Designing a minibinder against a GIY-YIG domain-containing protein from Candidatus Roizmanbacteria

Target sequence: MFYVYVLLSGDNRSYIGCCFDLKERFKLHQKGKVDATKSRLPVKLATYFAFSDKYTAFNFEKYLKSGSGRGFIKNII

Starting binder sequence: DEIVLTPEADGNTIEIYVPERKVANEKKLSILVRELKKQLPGKKVRFIPIDGEKFSEEQREVLERVLREN

Computed backbone of the complex, before any changes:
């Protein structure tokens, strides 16, 4: 399974990532071991999407990181 | 915050793991489902409680309605 996930920091900003082991990846975020989010802790897992195909997951992550994808995420989280 | 992973490997289904409290906003869920189907045509959407709890009966009715109507 391949995961596209959305973290929410306390300032209501979102972070979008993709991984194959979400439990491990989220623990790294929480421990401050991911540079992109360590200055924004604490973070919580707002939602995630599970895919069986990595190319579909990768393309969806790209969409979520686009301008329209970010607007979409802000409206639903 | 324990993530419960689902073993189902249907390539046509997208599983969305959401906090149960987010199910209260049917309009936001409808927007989510419509956009997912637009970006991922031919995929089915299934909602899973992110915390490993079960959706309440009311929450299940909202999810079923959103999936049926979008």
């Amino acid at each position: 399974m391949f995961y596209v996930y959305v973290l929410l920091s306390g300032d209501n900003r979102s972070y979008i990532g993709c991984c194959f082991d979400l439990k491990e990846r989220f623990k790294l975020h929480q421990k401050g071991k991911v540079d992109a989010t360590k200055s924004r802790l604490p973070v919580k897992l707002a939602t995630y999407f599970a895919f069986s195909d990595k190319y579909t997951a990768f393309n969806f992550e790209k969409y979520l990181k686009s301008g329209s994808g970010r607007g979409f995420i802000k409206n639903i989280i | 915050d324990e993530i419960v992973l689902t073993p189902e490997a249907d390539g046509n289904t997208i599983e969305i793991y959401v906090p149960e409290r987010k199910v209260a906003n049917e309009k936001k869920l409808s927007i989510l489902v419509r956009e997912l189907k637009k970006q991922l045509p031919g995929k089915k959407v299934r909602f899973i409680p992110i915390d490993g709890e079960k959706f309440s009966e009311e929450q299940r009715e909202v999810l079923e309605r959103v999936l049926r109507e979008n």

All structures here are models, and every effect on binding is a computed estimate that has not been tested by experiment.

1. The first step, D1Q at the binder's N-terminus, is predicted to bind better than the starting design. The aspartate only grazes target F26 and Q30, whereas the glutamine lies against target L45 and hydrogen-bonds to its backbone. A longer, neutral side chain probably helps fasten the end of the binder to this target strand. Q1 is kept.

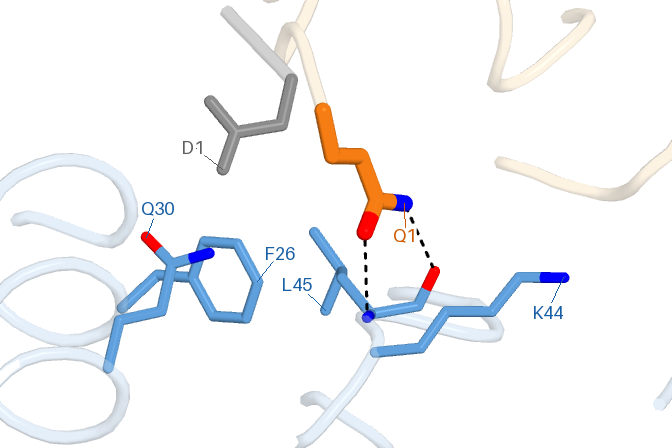
D1Q near target F26, Q30, K44 and L45, with the old side chain in gray, the new one in orange and target residues in blue. Only one of the repeated predictions is pictured each time, with dashes for its possible hydrogen bonds; the text counts only contacts that most of the models share.

2. With A9P, in a binder loop, predicted binding improves again. Neither residue holds a steady contact with the target in this comparison, and binder L40 loses its contact with target F51, so the contacts do not explain the gain. Proline restricts the backbone and may steady the loop in a useful shape. P9 joins the best design so far.

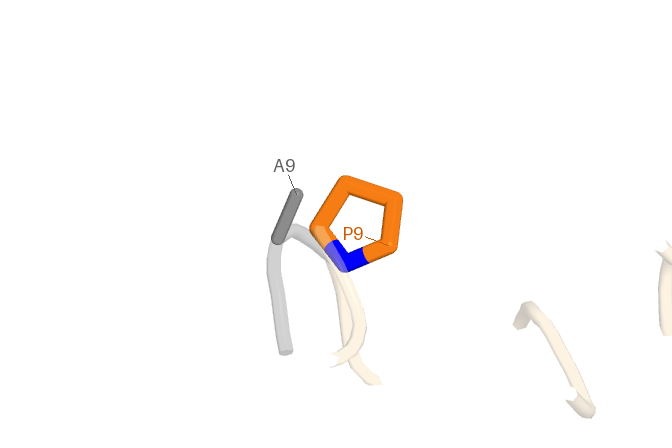
A9P, with no target residue close enough to be drawn.

3. E35R, in the binder's first helix, is predicted to bind much worse. The glutamate hydrogen-bonds to target Y63 and rests against both that ring and target F72. Arginine keeps only the F72 contact, and the return of binder L40 to target F51 does not compensate. The likely lesson is that Y63 needs a well-placed hydrogen-bond acceptor, a role arginine's side chain cannot fill. E35 stays.

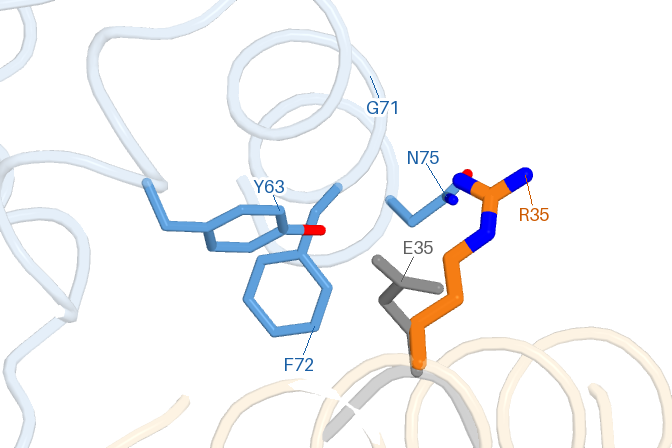
E35R among target Y63, G71, F72 and N75.

4. The pair K22R+I50L, both in binder loops, is predicted to bind better. Arginine preserves the lysine's hydrogen bond to the backbone of target I77 and its contact with target I76, but no longer leans on I77. At position 50, isoleucine touches target A46, T47 and Y48, while leucine touches only Y48. Fewer contacts can evidently accompany a better prediction, although this step alone cannot say which mutation is responsible. Both are carried forward.

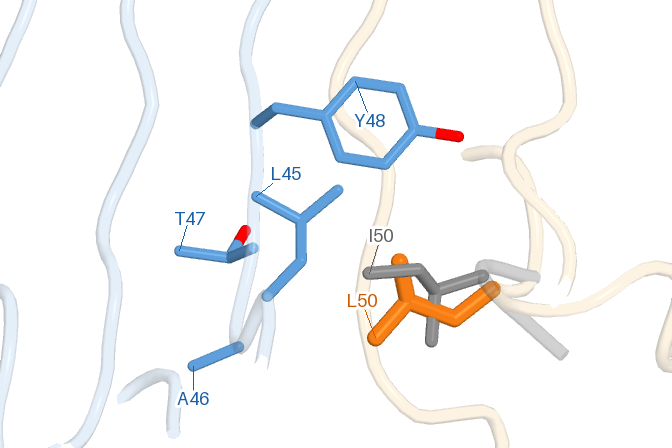
I50L beside target L45, A46, T47 and Y48.

5. N25D gives a design predicted to bind worse. This binder loop position has no lasting contact with the target as either residue, so the interface offers no direct explanation. The added negative charge might disturb the loop or the binder's electrostatics. N25 is retained.

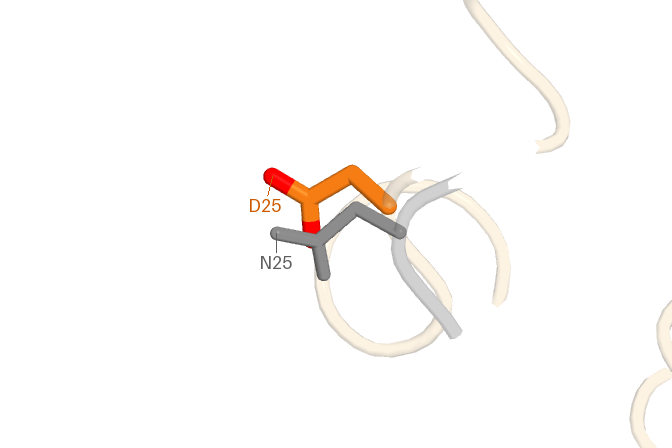
N25D, with no target residue near enough to appear.

6. For I14L, in the binder's first strand, the prediction is much worse binding. Isoleucine sits against target F51, and leucine reaches both F51 and F49. Elsewhere, binder I3 and L5 gain contact with target Y48, but binder V18 leaves target I76, binder L32 leaves target N75, and binder R21 approaches the like-charged target K44. Such scattered changes suggest a shift in how the binder sits. Isoleucine's beta-branched shape suits a strand and may hold this one in place, so I14 stays.

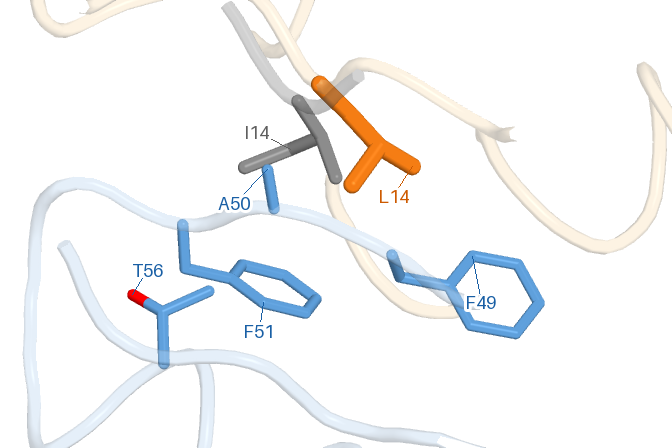
I14L next to target F49, A50, F51 and T56.

7. E15K+R22D is predicted to bind much worse. Binder strand position 15 keeps its backbone hydrogen bond with target A50. Aspartate at 22, however, loses the bond to target I77 and only brushes target I76. Binder K28 and L40 gain contacts, while binder V18, L32 and L36 lose theirs with target I76, N75 and F72, respectively. I77 ends the modelled target chain, and a short acidic side chain plausibly suits that terminus poorly. With two charges reversed together, neither can take the blame alone, and both mutations are dropped.

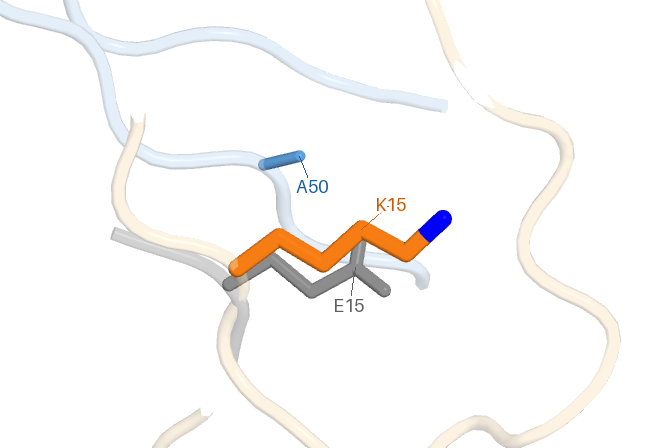
E15K beside target A50.

8. R22K, which restores the original lysine, leaves predicted binding about the same. Both residues touch target I76 and hydrogen-bond to the I77 backbone, and lysine also rests against I77. Either long, basic side chain seems adequate here, which points to I50L as the main source of the gain in step 4. The best design so far keeps R22.

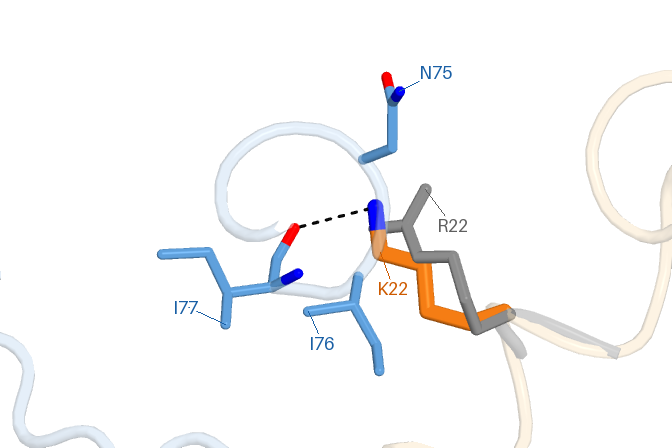
R22K near target N75, I76 and I77.

9. Combining E15I+D51P makes predicted binding much worse. The backbone bond from binder position 15 to target A50 again survives. In the binder loop, D51 has no steady target contact and proline only skims target Y48. Binder E8 gains contact with target S52, and binder L32 loses target N75. These changes do not readily explain so large a drop. Losing two negative charges or constraining the loop could matter, but the mutations cannot be separated, and neither is kept.

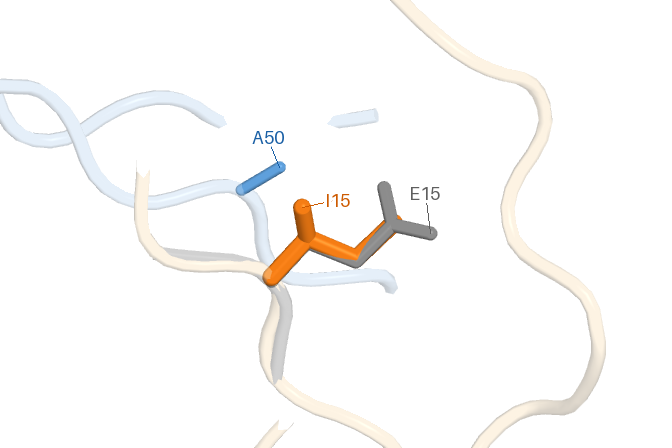
E15I beside target A50.

10. L40W, in the loop after the binder's first helix, is predicted to bind much worse. Leucine nestles against target F60, but with tryptophan the model finds no reliable binding arrangement, so no new contacts can be described. An aromatic target surface does not guarantee room for another ring, and the indole is probably too bulky. L40 remains.

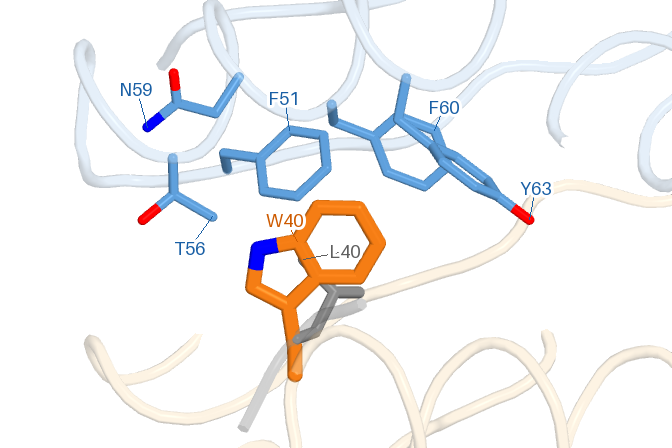
L40W with target F51, T56, N59, F60 and Y63.

11. The binder loop mutation E8F is also predicted to bind much worse. Glutamate makes only glancing contact with target M1, while phenylalanine settles against it, and binder L32 loses contact with target N75. One possibility is that accommodating the large ring displaces the binder at a cost greater than the local gain. E8 is retained.

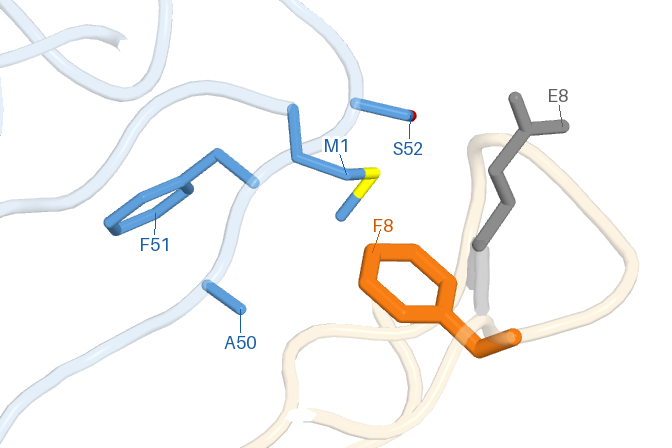
E8F near target M1, A50, F51 and S52.

12. E8L, at the same position, is predicted to bind worse, though less severely. Where glutamate hardly reaches target M1, leucine lies against target M1, A50, F51 and S52, and binder I3 gains contact with target Y48. The extra contacts do not account for the decline. Hydrophobic bulk here may crowd the neighbouring strand pairing, and the mutation is discarded.

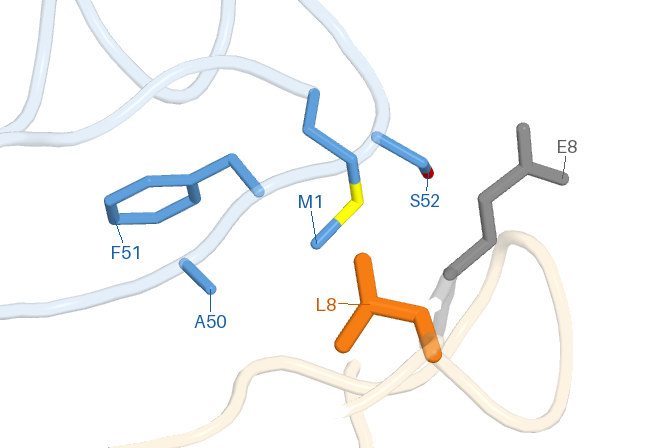
E8L near target M1, A50, F51 and S52.

13. Much worse binding is predicted for L36F, in the binder's first helix. Leucine bridges target F60 and F72, but phenylalanine touches only F60. Binder I3 and L5 pick up target Y48, hinting at a rearrangement. A flat, rigid ring seems to fit between these two target aromatics less well than a branched aliphatic side chain. L36 stays.

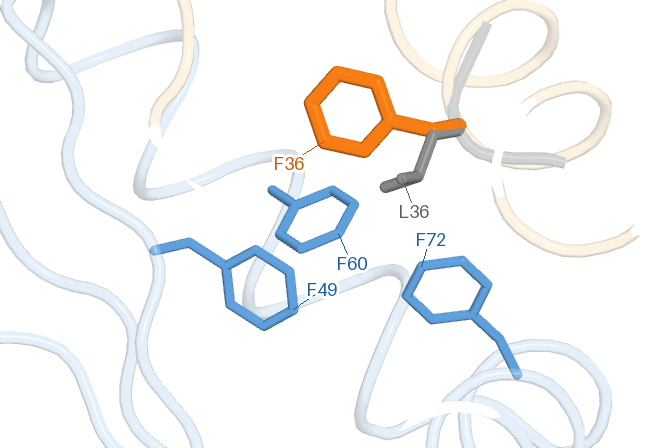
L36F among target F49, F60 and F72.

14. E8V makes no appreciable difference to predicted binding. Valine turns the glutamate's faint contact with target M1 into a firmer one, with no changes elsewhere. Among the hydrophobic replacements at binder position 8, the penalty grows with size, from none for valine through leucine to phenylalanine. The site appears to tolerate a small nonpolar residue without rewarding it, so E8 remains.

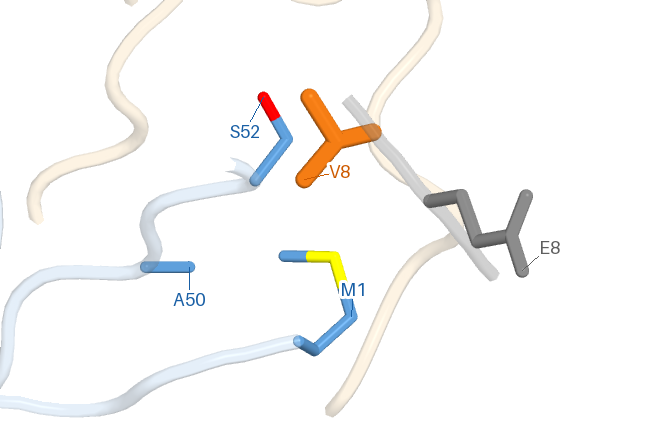
E8V near target M1, A50 and S52.

15. L5F+L40F, in two binder loops, is predicted to bind much worse. Beforehand, L5 lies against target Y3 and K23, and L40 against target F60. Afterwards, the binder's placement is too uncertain to assign contacts. Crowding at position 40 would agree with step 10, but L5F may contribute as well. Both leucines are kept.

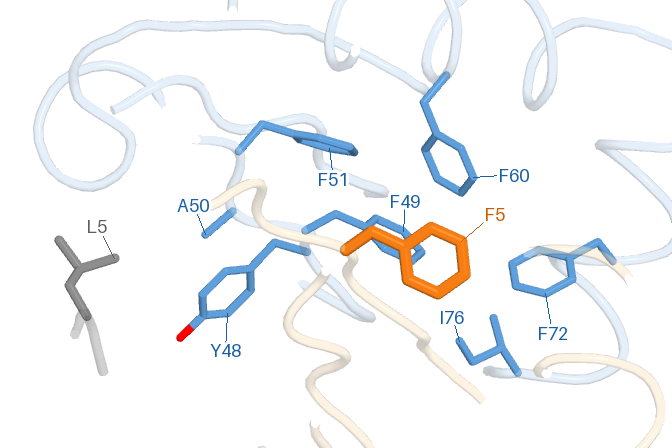
L5F, with the variant laid onto the earlier design's pose and target Y48, F49, A50, F51, F60, F72 and I76 drawn.

16. With G11H, predicted binding is essentially unchanged. Glycine and histidine both merely graze target S52, although binder I16 gains contact with target I76. This binder loop position seems to lie at the rim of the interface, where a side chain has room but little to do. G11 stays.

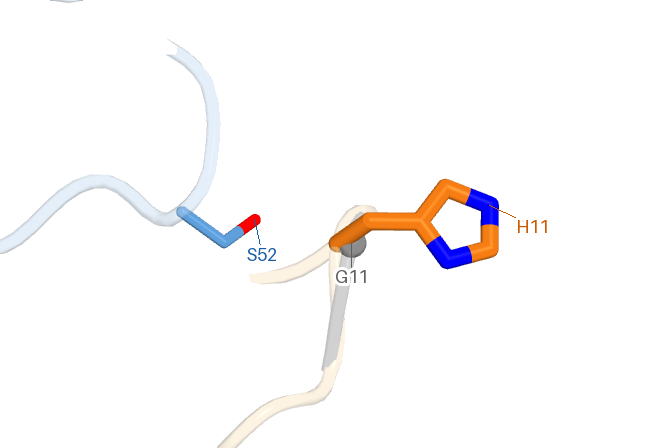
G11H beside target S52.

17. Q1L+Q39L is predicted to bind much worse. Binder Q1 touches target L45 and hydrogen-bonds to its backbone, while Q39, in the binder's first helix, lies against target Y63. The double mutant has no dependable modelled placement. Leucine cannot make side-chain hydrogen bonds, which may matter at these sites, but the two effects are not separable. Both glutamines stay.

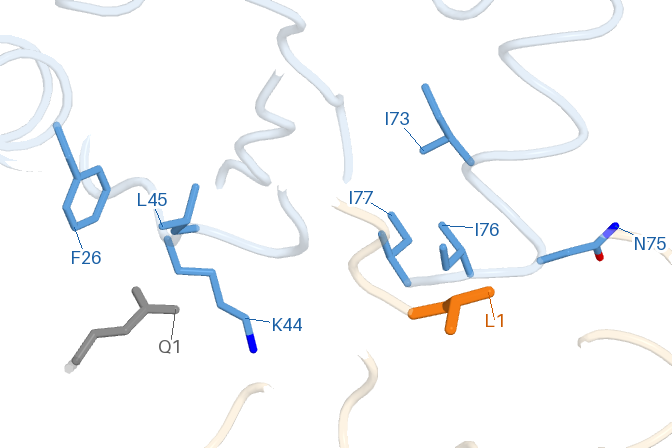
Q1L, with the variant laid onto the earlier design's pose and target F26, K44, L45, I73, N75, I76 and I77 drawn.

The best design overall is the one from step 4, carrying D1Q+A9P+K22R+I50L. It is predicted to bind much better than the starting design, and its interface is modelled with confidence.

Final binder sequence: QEIVLTPEPDGNTIEIYVPERRVANEKKLSILVRELKKQLPGKKVRFIPLDGEKFSEEQREVLERVLREN

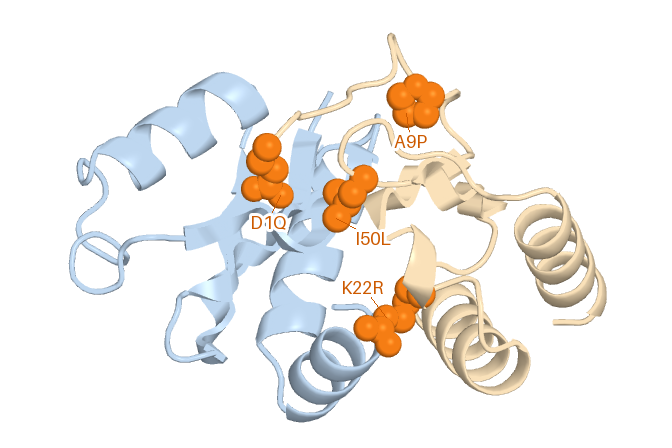
The whole final complex, with the target in pale blue, the binder in pale orange and the side chains that differ from the start as orange spheres.

Against this target, the predictions favor a binder strand paired with the target's strand. Binder E15 and Y17 make backbone hydrogen bonds to target T47, Y48 and A50, while binder I14 and I16 cover target F51 and F49. At position 14, isoleucine is preferred to leucine. Beside the strand, binder I3 and L5 cover a patch that includes target Y3, K23 and F26, and leucine at binder position 50 suits target Y48.

The predictions also favor moderately sized aliphatic residues against the target's helices: binder L32, L36 and L40 cover target F60, F72 and I76. Around them, the preferred polar contacts are glutamine at binder position 1 for the target L45 backbone, glutamate at 35 for target Y63, and arginine or lysine at 22 for the target I77 backbone. Proline is favored at binder position 9, possibly for loop shape.

The changes to avoid in the binder are phenylalanine at 36, tryptophan at 40, large hydrophobic residues at 8, arginine at 35 and aspartate at 25. In these models, side chains that fit and preserve the existing hydrogen bonds fare better than those that simply add bulk or contacts.